Target: PqqD family protein from Methanothrix, possibly a single domain of it: MDTKETIHKCSNIKRRDTGSHLILFSLDTGMLLEFNFTAKFIWDICDGRTVEDIQALYAQEFEIGMDDAKSDVEDIIQILKTKGYVS

Starting nanobody, numbered sequentially along the chain: QVQLQESGGGLVQAGGSLRLSCAVSGISVRRAVTYWYRQAPGKQRELVAIIYIKGNTEYADSAKGRFTISRDNTKNTVYLQMDNLKPEDTAVYYCNAEHLIGSYWGQGTQVTVSS

Here is the predicted structure of the unmutated complex.
């Protein structure tokens, strides 16, 4: 994954915050994803940022080592791209 | 490939103590939020304790002051120390770990508290 790539949220995504989790519903695909609060953090900060910047913010927020943060962020961004939530 | 396995349950007298273990493989407990739940026969499963990624904790009212959730990142294991046990604590205890969008459960361990 190109870590200098800028992430953009797709349109037509409906958001429901349940407190501890986030539910995203895509009007285009009919798909629903449920995120725990670490994935919720990534979604809430990802729009208009590079993958590299997202990784740094995530590592800082959760006090996680940079290698683990890179892995977690790349995994969730790849899922979001594949399922049509970000571009 | 993520697996959780609880152990440490058993029969104990009221007022006694047990330590439950949740051994985790396939993910690091440092990168997950881990929960202990319990379910008594004929009752709904209820939350007991939470340990968050940064290590801060929360407890159900029924557990406060008696139970302690903790984590050993080297052993990749989450614990529930249960002190001053009561018959109403009798239940199957489950650990649950959540990482990103994944949610993973153990098989449960029986705790029986006799009067």
């Amino acid at each position: 994954m190109d870590t200098k790539e800028t992430i953009h949220k797709c349109s037509n995504i409906k958001r429901r915050d349940t407190g501890s989790h986030l539910i995203l519903f895509s009007l285009d695909t009919g798909m629903l994803l449920e995120f725990n609060f670490t994935a919720k953090f990534i979604w809430d900060i990802c729009d208009g940022r590079t993958v590299e910047d997202i990784q740094a913010l995530y590592a800082q927020e959760f006090e996680i080592g940079m290698d683990d943060a890179k892995s977690d962020v790349e995994d969730i961004i790849q899922i979001l791209k594949t399922k049509g939530y970000v571009s | 490939q993520v697996q959780l396995q609880e152990s440490g349950g058993g029969l104990v007298q009221a007022g006694g103590s047990l330590r439950l273990s949740c051994a985790v493989s396939g993910i690091s407990v440092r990168r997950a939020v881990t929960y202990w739940y319990r379910q008594a026969p004929g009752k709904q499963r209820e939350l007991v304790a939470i340990i968050y990624i940064k290590g801060n904790t929360e407890y159900a009212d029924s557990a406060k002051g008696r139970f302690t959730i903790s984590r050993d990142n080297t052993k990749n294991t989450v614990y529930l120390q249960m002190d001053n046990l009561k018959p109403e604590d009798t239940a199957v205890y489950y650990c649950n770990a959540e990482h990103l969008i994944g949610s993973y459960w153990g098989q449960g361990t029986q705790v029986t508290v006799s009067s």

Nothing here was measured: the structures and all effects on binding are a model's predictions.

## Candidate 1: G102Y

G102, in the binder's CDR3, had no steady contact with the target. Swapping it for tyrosine improved predicted binding, and this became the current lead. Y102 only grazed target N36 and I79, while binder I53 lost contact with target I64. These contacts explain little, though replacing a flexible glycine may have steadied the loop.

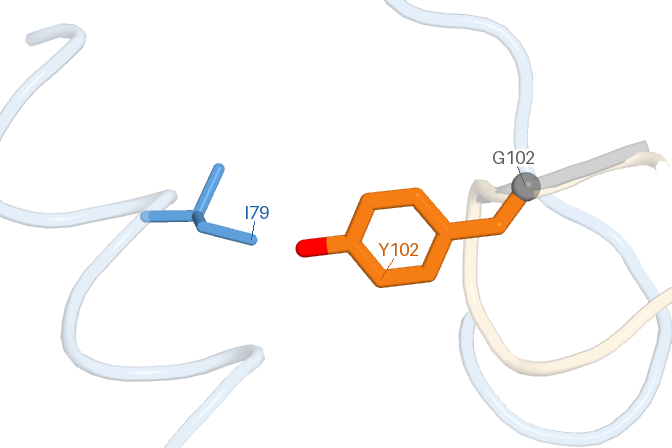
G102Y near target I79, with the old side chain gray, the new one orange and target residues blue. Dashes in these pictures mark polar contacts in a single prediction; a bond that most other predictions lack is treated as absent in the text.

## Candidate 2: L100S/I101P

In CDR3, L100 hydrogen-bonded through its backbone to target N36 and T38 and lay against D72 and D75, while I101 rested on target F35, I76 and I79. The pair was predicted to be strongly affinity-reducing. The model could no longer place the binder reliably. Lost hydrophobic bulk and proline's backbone constraint are plausible causes, but the swaps could not be judged separately.

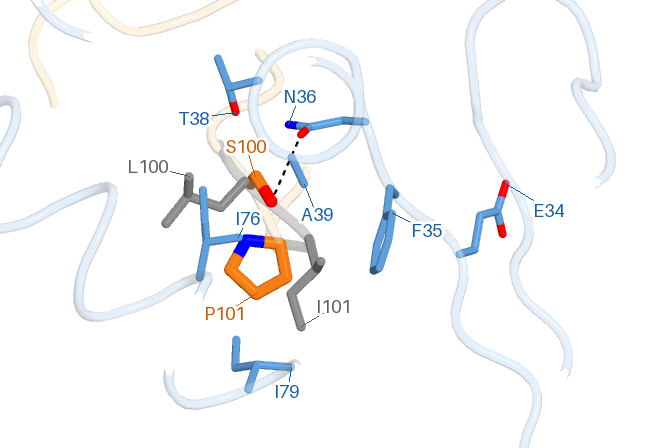
L100S/I101P with target F35, N36, T38, I76 and I79.

## Candidate 3: E98R

E98, also in CDR3, hydrogen-bonded to target H21 and pressed against H21 and N36. Predicted binding with E98R worsened, and no dependable pose emerged. A carboxylate can accept a hydrogen bond from histidine, and the longer, positive arginine probably could not fill that role.

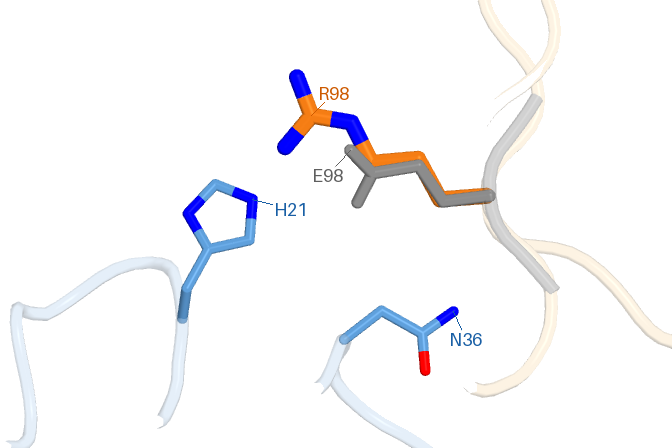
E98R with target H21 and N36.

## Candidate 4: A32L

A32, in CDR1, made no lasting target contact. Leucine there improved modelled binding, and A32L joined G102Y in the current lead. L32 made no steady contact either, but other binder residues adjusted. I53 regained target I64 and L100 reached A39, while V33 lost F37 and L100 gave up some backbone hydrogen bonding. The benefit was presumably indirect, perhaps through the shape of CDR1.

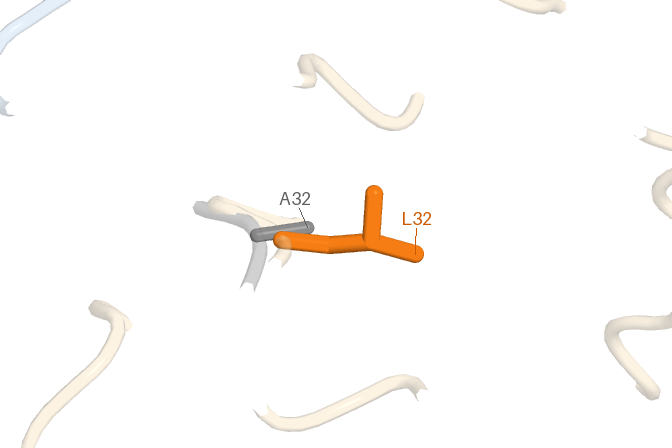
A32L, with no target residue close enough to draw.

## Candidate 5: V33D

V33, in CDR1, now only brushed target N36. The swap was predicted to be affinity-neutral and was not kept. D33 hydrogen-bonded to N36, and binder K54 traded a hydrogen bond to the backbone of target E61 for a salt bridge with it. Binder E98 lost its packing on N36, so gains and losses may have cancelled.

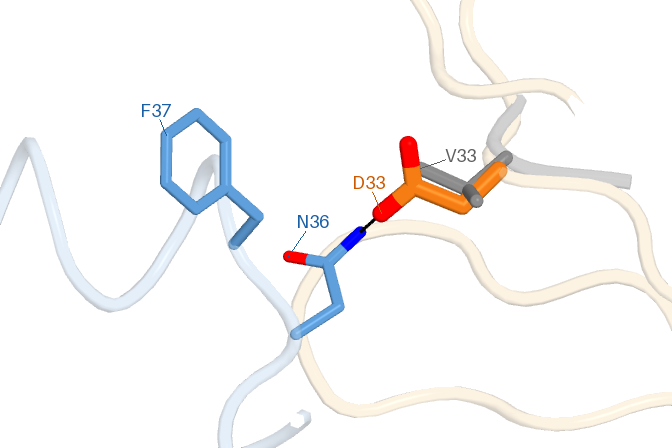
V33D with target N36 and F37.

## Candidate 6: Y52I

Y52, in CDR2, lay against target F37. With isoleucine, computed binding worsened. I52 still met F37, and binder V33 regained it, but binder R30 lost its hydrogen bond to the backbone of target E63. A branched aliphatic group may be a poorer partner for F37 than a broad aromatic ring.

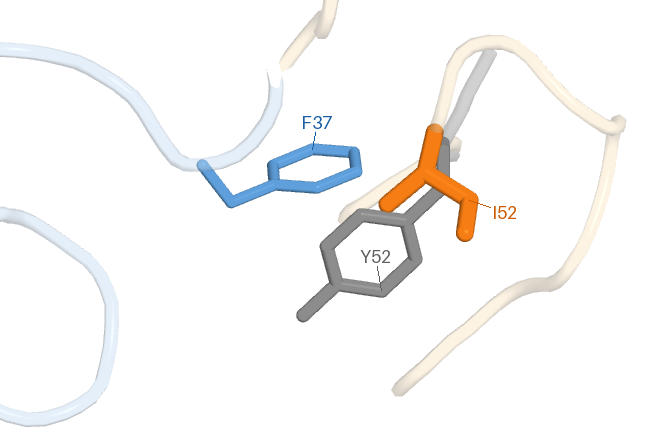
Y52I with target F37.

## Candidate 7: L100R

Binder L100 paired backbone to backbone with target N36, and it sat against A39 and D72. The R100 variant sharply reduced predicted binding. Arginine formed salt bridges with target D68 and D72, but the pose shifted and the backbone pairing disappeared. Binder R31 lost its packing on D68 and its salt bridge with D72, and binder R30 lost its bond to target E63. The new arginine apparently competed for acids that R31 already served, so attractive charge pairs came at the expense of the overall fit.

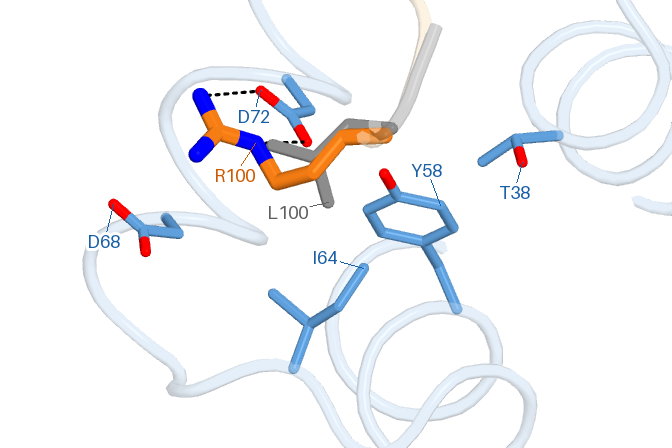
L100R with target T38, I64, D68 and D72, the old binder overlaid on the new pose.

## Candidate 8: Y52R/I53T

In CDR2, Y52 covered target F37, and I53 nestled against target T38, F62 and I64. The model rated the pair as strongly affinity-reducing. R52 hardly reached F37, and T53 only skimmed T38 and F62. A charged residue and a small polar one probably suited this largely hydrophobic patch poorly, though their separate costs were unknown.

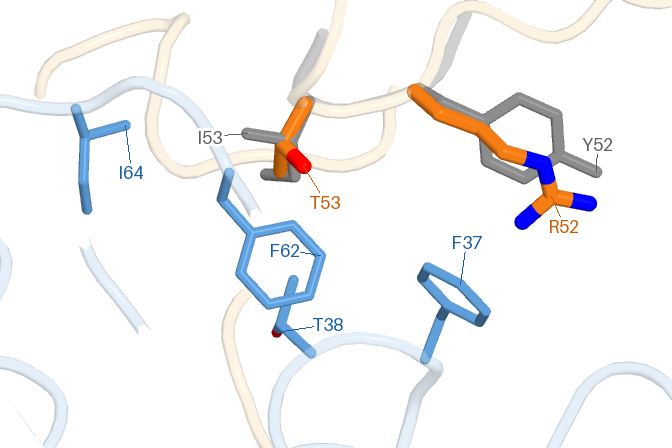
Y52R/I53T with target F37, T38, F62 and I64.

## Candidate 9: Y35R

Binder Y35, at the end of CDR1, made marginal contact with target H21. Predicted binding held with arginine, and the current lead stayed. R35 was equally marginal against H21, suggesting that neither side chain contributed much in this setting.

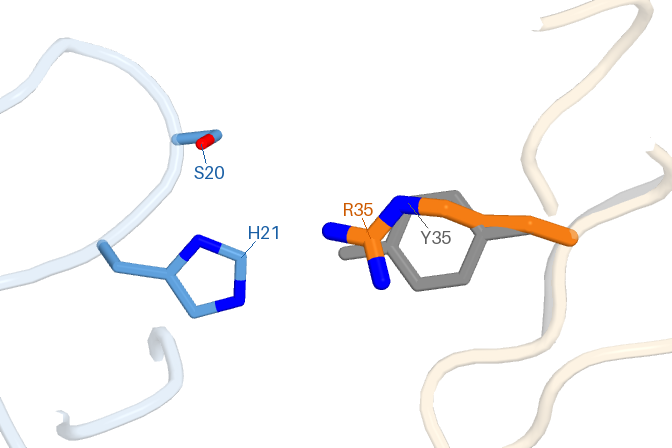
Y35R with target S20 and H21.

## Candidate 10: E98Y/L100Y

Binder E98 hydrogen-bonded to target H21 and touched N36, while binder L100 paired with the N36 backbone and contacted A39 and D72. Together the swaps greatly reduced expected binding, leaving the binder without a trustworthy pose. Removing the carboxylate or crowding CDR3 with rings could have been responsible, and each position had already responded badly to arginine.

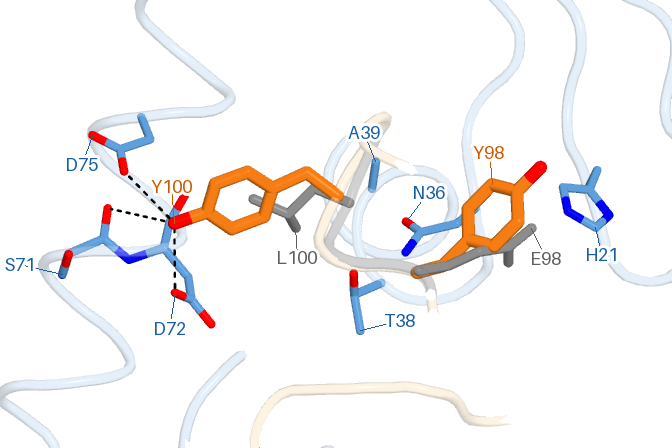
E98Y/L100Y with target H21, N36, A39 and D72.

## Candidate 11: R31Y/Y35E

In CDR1, R31 leaned on target D68, hydrogen-bonded to S71 and formed a salt bridge with D72, while binder Y35 grazed target H21. The combination was predicted to be heavily affinity-reducing, and its pose was uncertain. Taking a positive charge away from the acidic helix while adding a negative one to the binder was a likely cause, but this candidate did not isolate either swap.

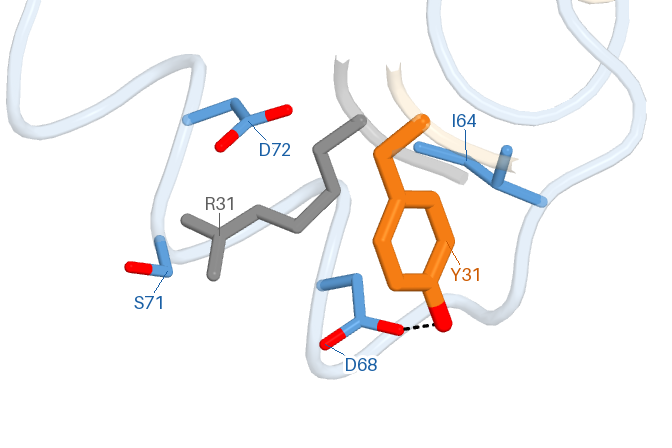
R31Y, from the R31Y/Y35E pair, with target I64, D68, S71 and D72.

## Candidate 12: Y52I/L100I/Y102W

Binder Y52 contacted target F37, and L100 met target N36, A39 and D72. In the current lead, Y102 hydrogen-bonded to target D75. Modelled binding with these swaps worsened greatly.

I52 kept F37, and I100 kept the backbone pairing but moved its packing to target D75, I76 and I79. W102 lay on I79 without the D75 bond. Elsewhere, binder R30, I53 and E98 lost contacts, although R31 and V33 gained some. Y52I had been unfavorable alone, and repacking CDR3 may have added to that cost.

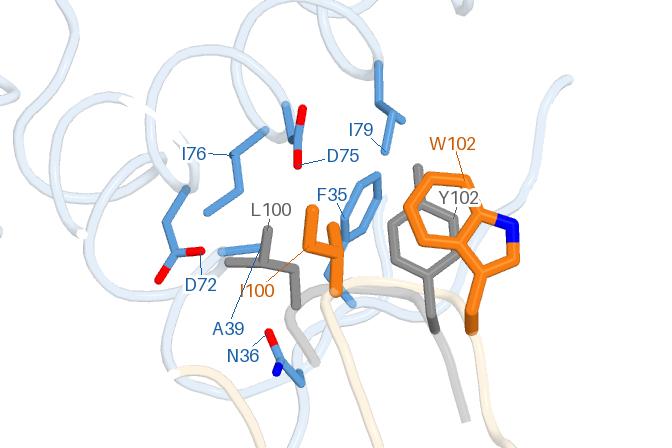
Y52I/L100I/Y102W, showing the CDR3 swaps with target N36, D72, D75, I76 and I79.

## Candidate 13: S103H

S103, in CDR3, had no persistent target contact. Histidine did essentially nothing to predicted binding and was not carried forward. H103 just reached target E34, probably too glancingly to matter.

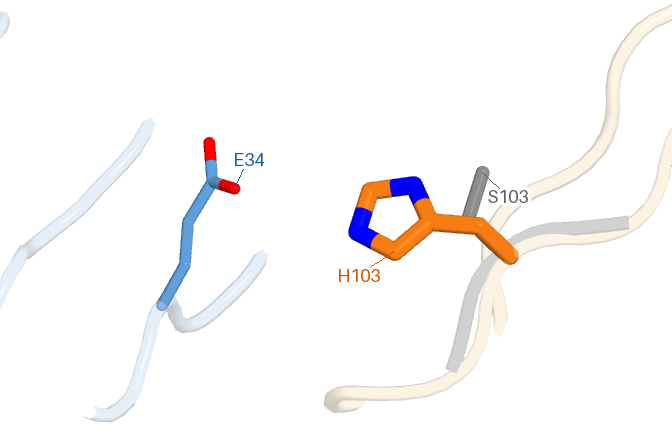
S103H with target E34.

## Candidate 14: V33D/I53P

Binder V33 skimmed target N36, and binder I53 sat against target T38, F62 and I64. The pair was predicted to be strongly affinity-enhancing, and both swaps entered the current lead.

D33 fitted against target N36 and F37, hydrogen-bonding to N36 and to the F37 backbone. P53 contacted F37, T38 and F62. Among other binder residues, R31 reached target I64, K54 reached F37 and Y35 hydrogen-bonded to H21, while K54, E98 and I101 each lost some contact. V33D alone had been neutral, so the gain apparently needed P53, but proline was never tried alone. Its compact, rigid ring may have let CDR1 and CDR2 close around F37.

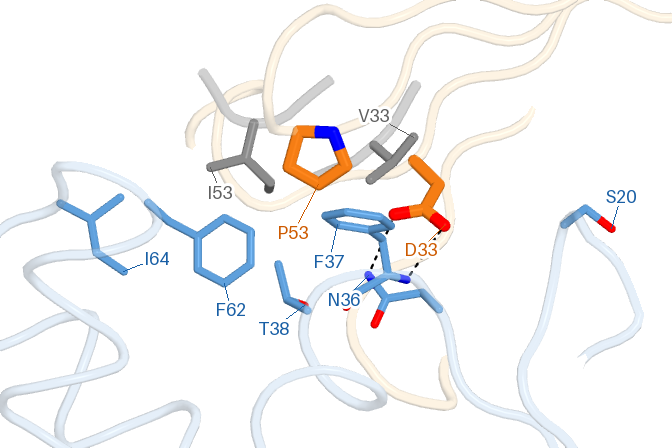
V33D/I53P with target N36, F37, T38, F62 and I64.

## Candidate 15: E58D

Binder E58, in CDR2, had no stable contact with the target. Computed binding held with E58D, and the swap was not retained. D58 made no steady contact either, so shortening the side chain probably left the interface undisturbed.

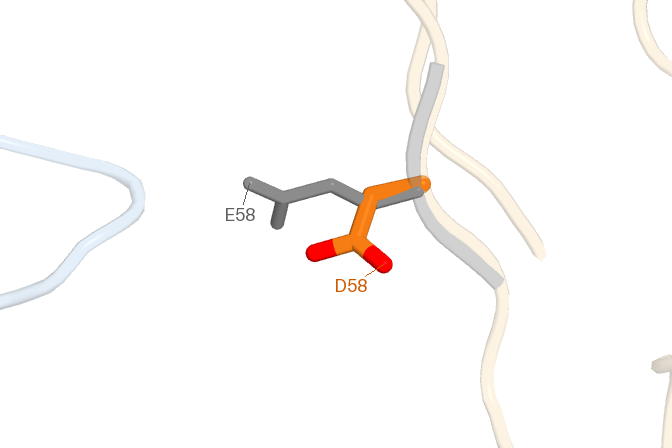
E58D, with no target residue near enough to show.

## Candidate 16: V29T/Y35R/N56V

V29 in CDR1 and N56 in CDR2 lacked steady target contacts, while binder Y35 now hydrogen-bonded to target H21. This variant improved predicted binding and became the current lead. R35 hydrogen-bonded to the backbone of target S20, whereas T29 and V56 still made no lasting contact. Arginine is well suited to reaching a backbone carbonyl, but Y35R had been neutral on an earlier lead, so no single swap could be credited.

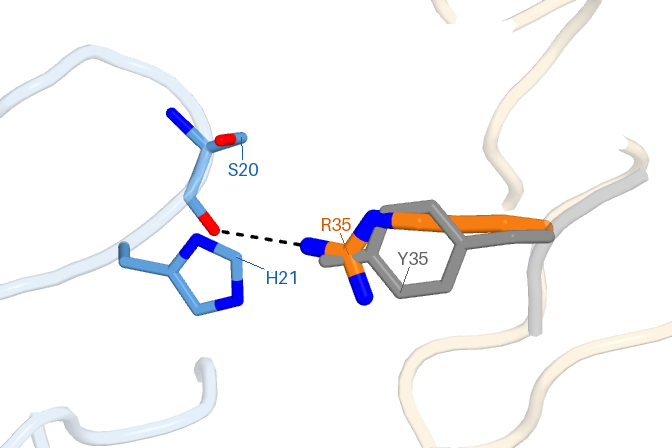
Y35R, from V29T/Y35R/N56V, with target S20 and H21.

## Candidate 17: R31Y

Binder R31 lay against target I64 and D68 and formed salt bridges with D68 and D72. On its own, R31Y was predicted to be strongly affinity-reducing and was dropped. Y31 retained only the I64 contact. Binder R30 also lost its salt bridge with target E63, and binder L100 came away from target D75. Tyrosine evidently could supply packing but not the charge these acids favored, which also fitted the R31Y/Y35E result.

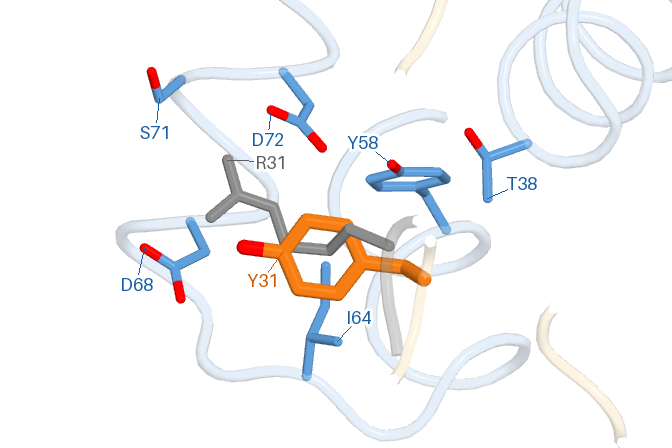
R31Y with target I64, D68, S71 and D72.

## The final design

Candidate 16 was the best overall, carrying V29T/A32L/V33D/Y35R/I53P/N56V/G102Y. Its predicted binding was far better than that of the starting nanobody, and its interface was modelled with confidence.

Final sequence: QVQLQESGGGLVQAGGSLRLSCAVSGISTRRLDTRWYRQAPGKQRELVAIIYPKGVTEYADSAKGRFTISRDNTKNTVYLQMDNLKPEDTAVYYCNAEHLIYSYWGQGTQVTVSS

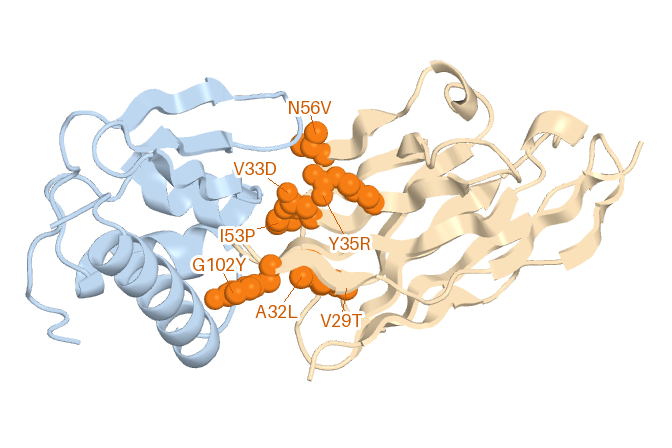
The final complex, with the target pale blue, the binder pale orange and side chains that differ from the start as orange spheres.

## What the predictions favored

At the target's acidic surface, the predictions favored arginine at binder position 31, paired with target D68 and D72. Binder R30 and K54 met target E63 and E61, and H99 and Y102 hydrogen-bonded to target D72 and D75. Positive charge had to be well placed, since arginine at binder 98 or 100 lowered predicted binding.

Around target F37, T38 and F62, they favored an aromatic residue at binder 52 and proline at 53, together with aspartate at 33 to bond with target N36 and the F37 backbone. Nearby, binder R35 reached the target S20 backbone, although its own contribution remained unresolved.

In CDR3, they favored glutamate at 98 facing target H21, leucine at 100 with its backbone paired to target N36, and tyrosine over glycine at 102. Hydrophobic I101 covered target F35 and I79, but was never varied alone. Leucine at binder 32 helped without a steady contact, while the swaps at binder 58 and 103 made little difference.

The predictions argued against removing the charge of binder R31, giving up the ring of Y52, or replacing E98 or L100. They also disfavored adding salt bridges that displaced the existing pose.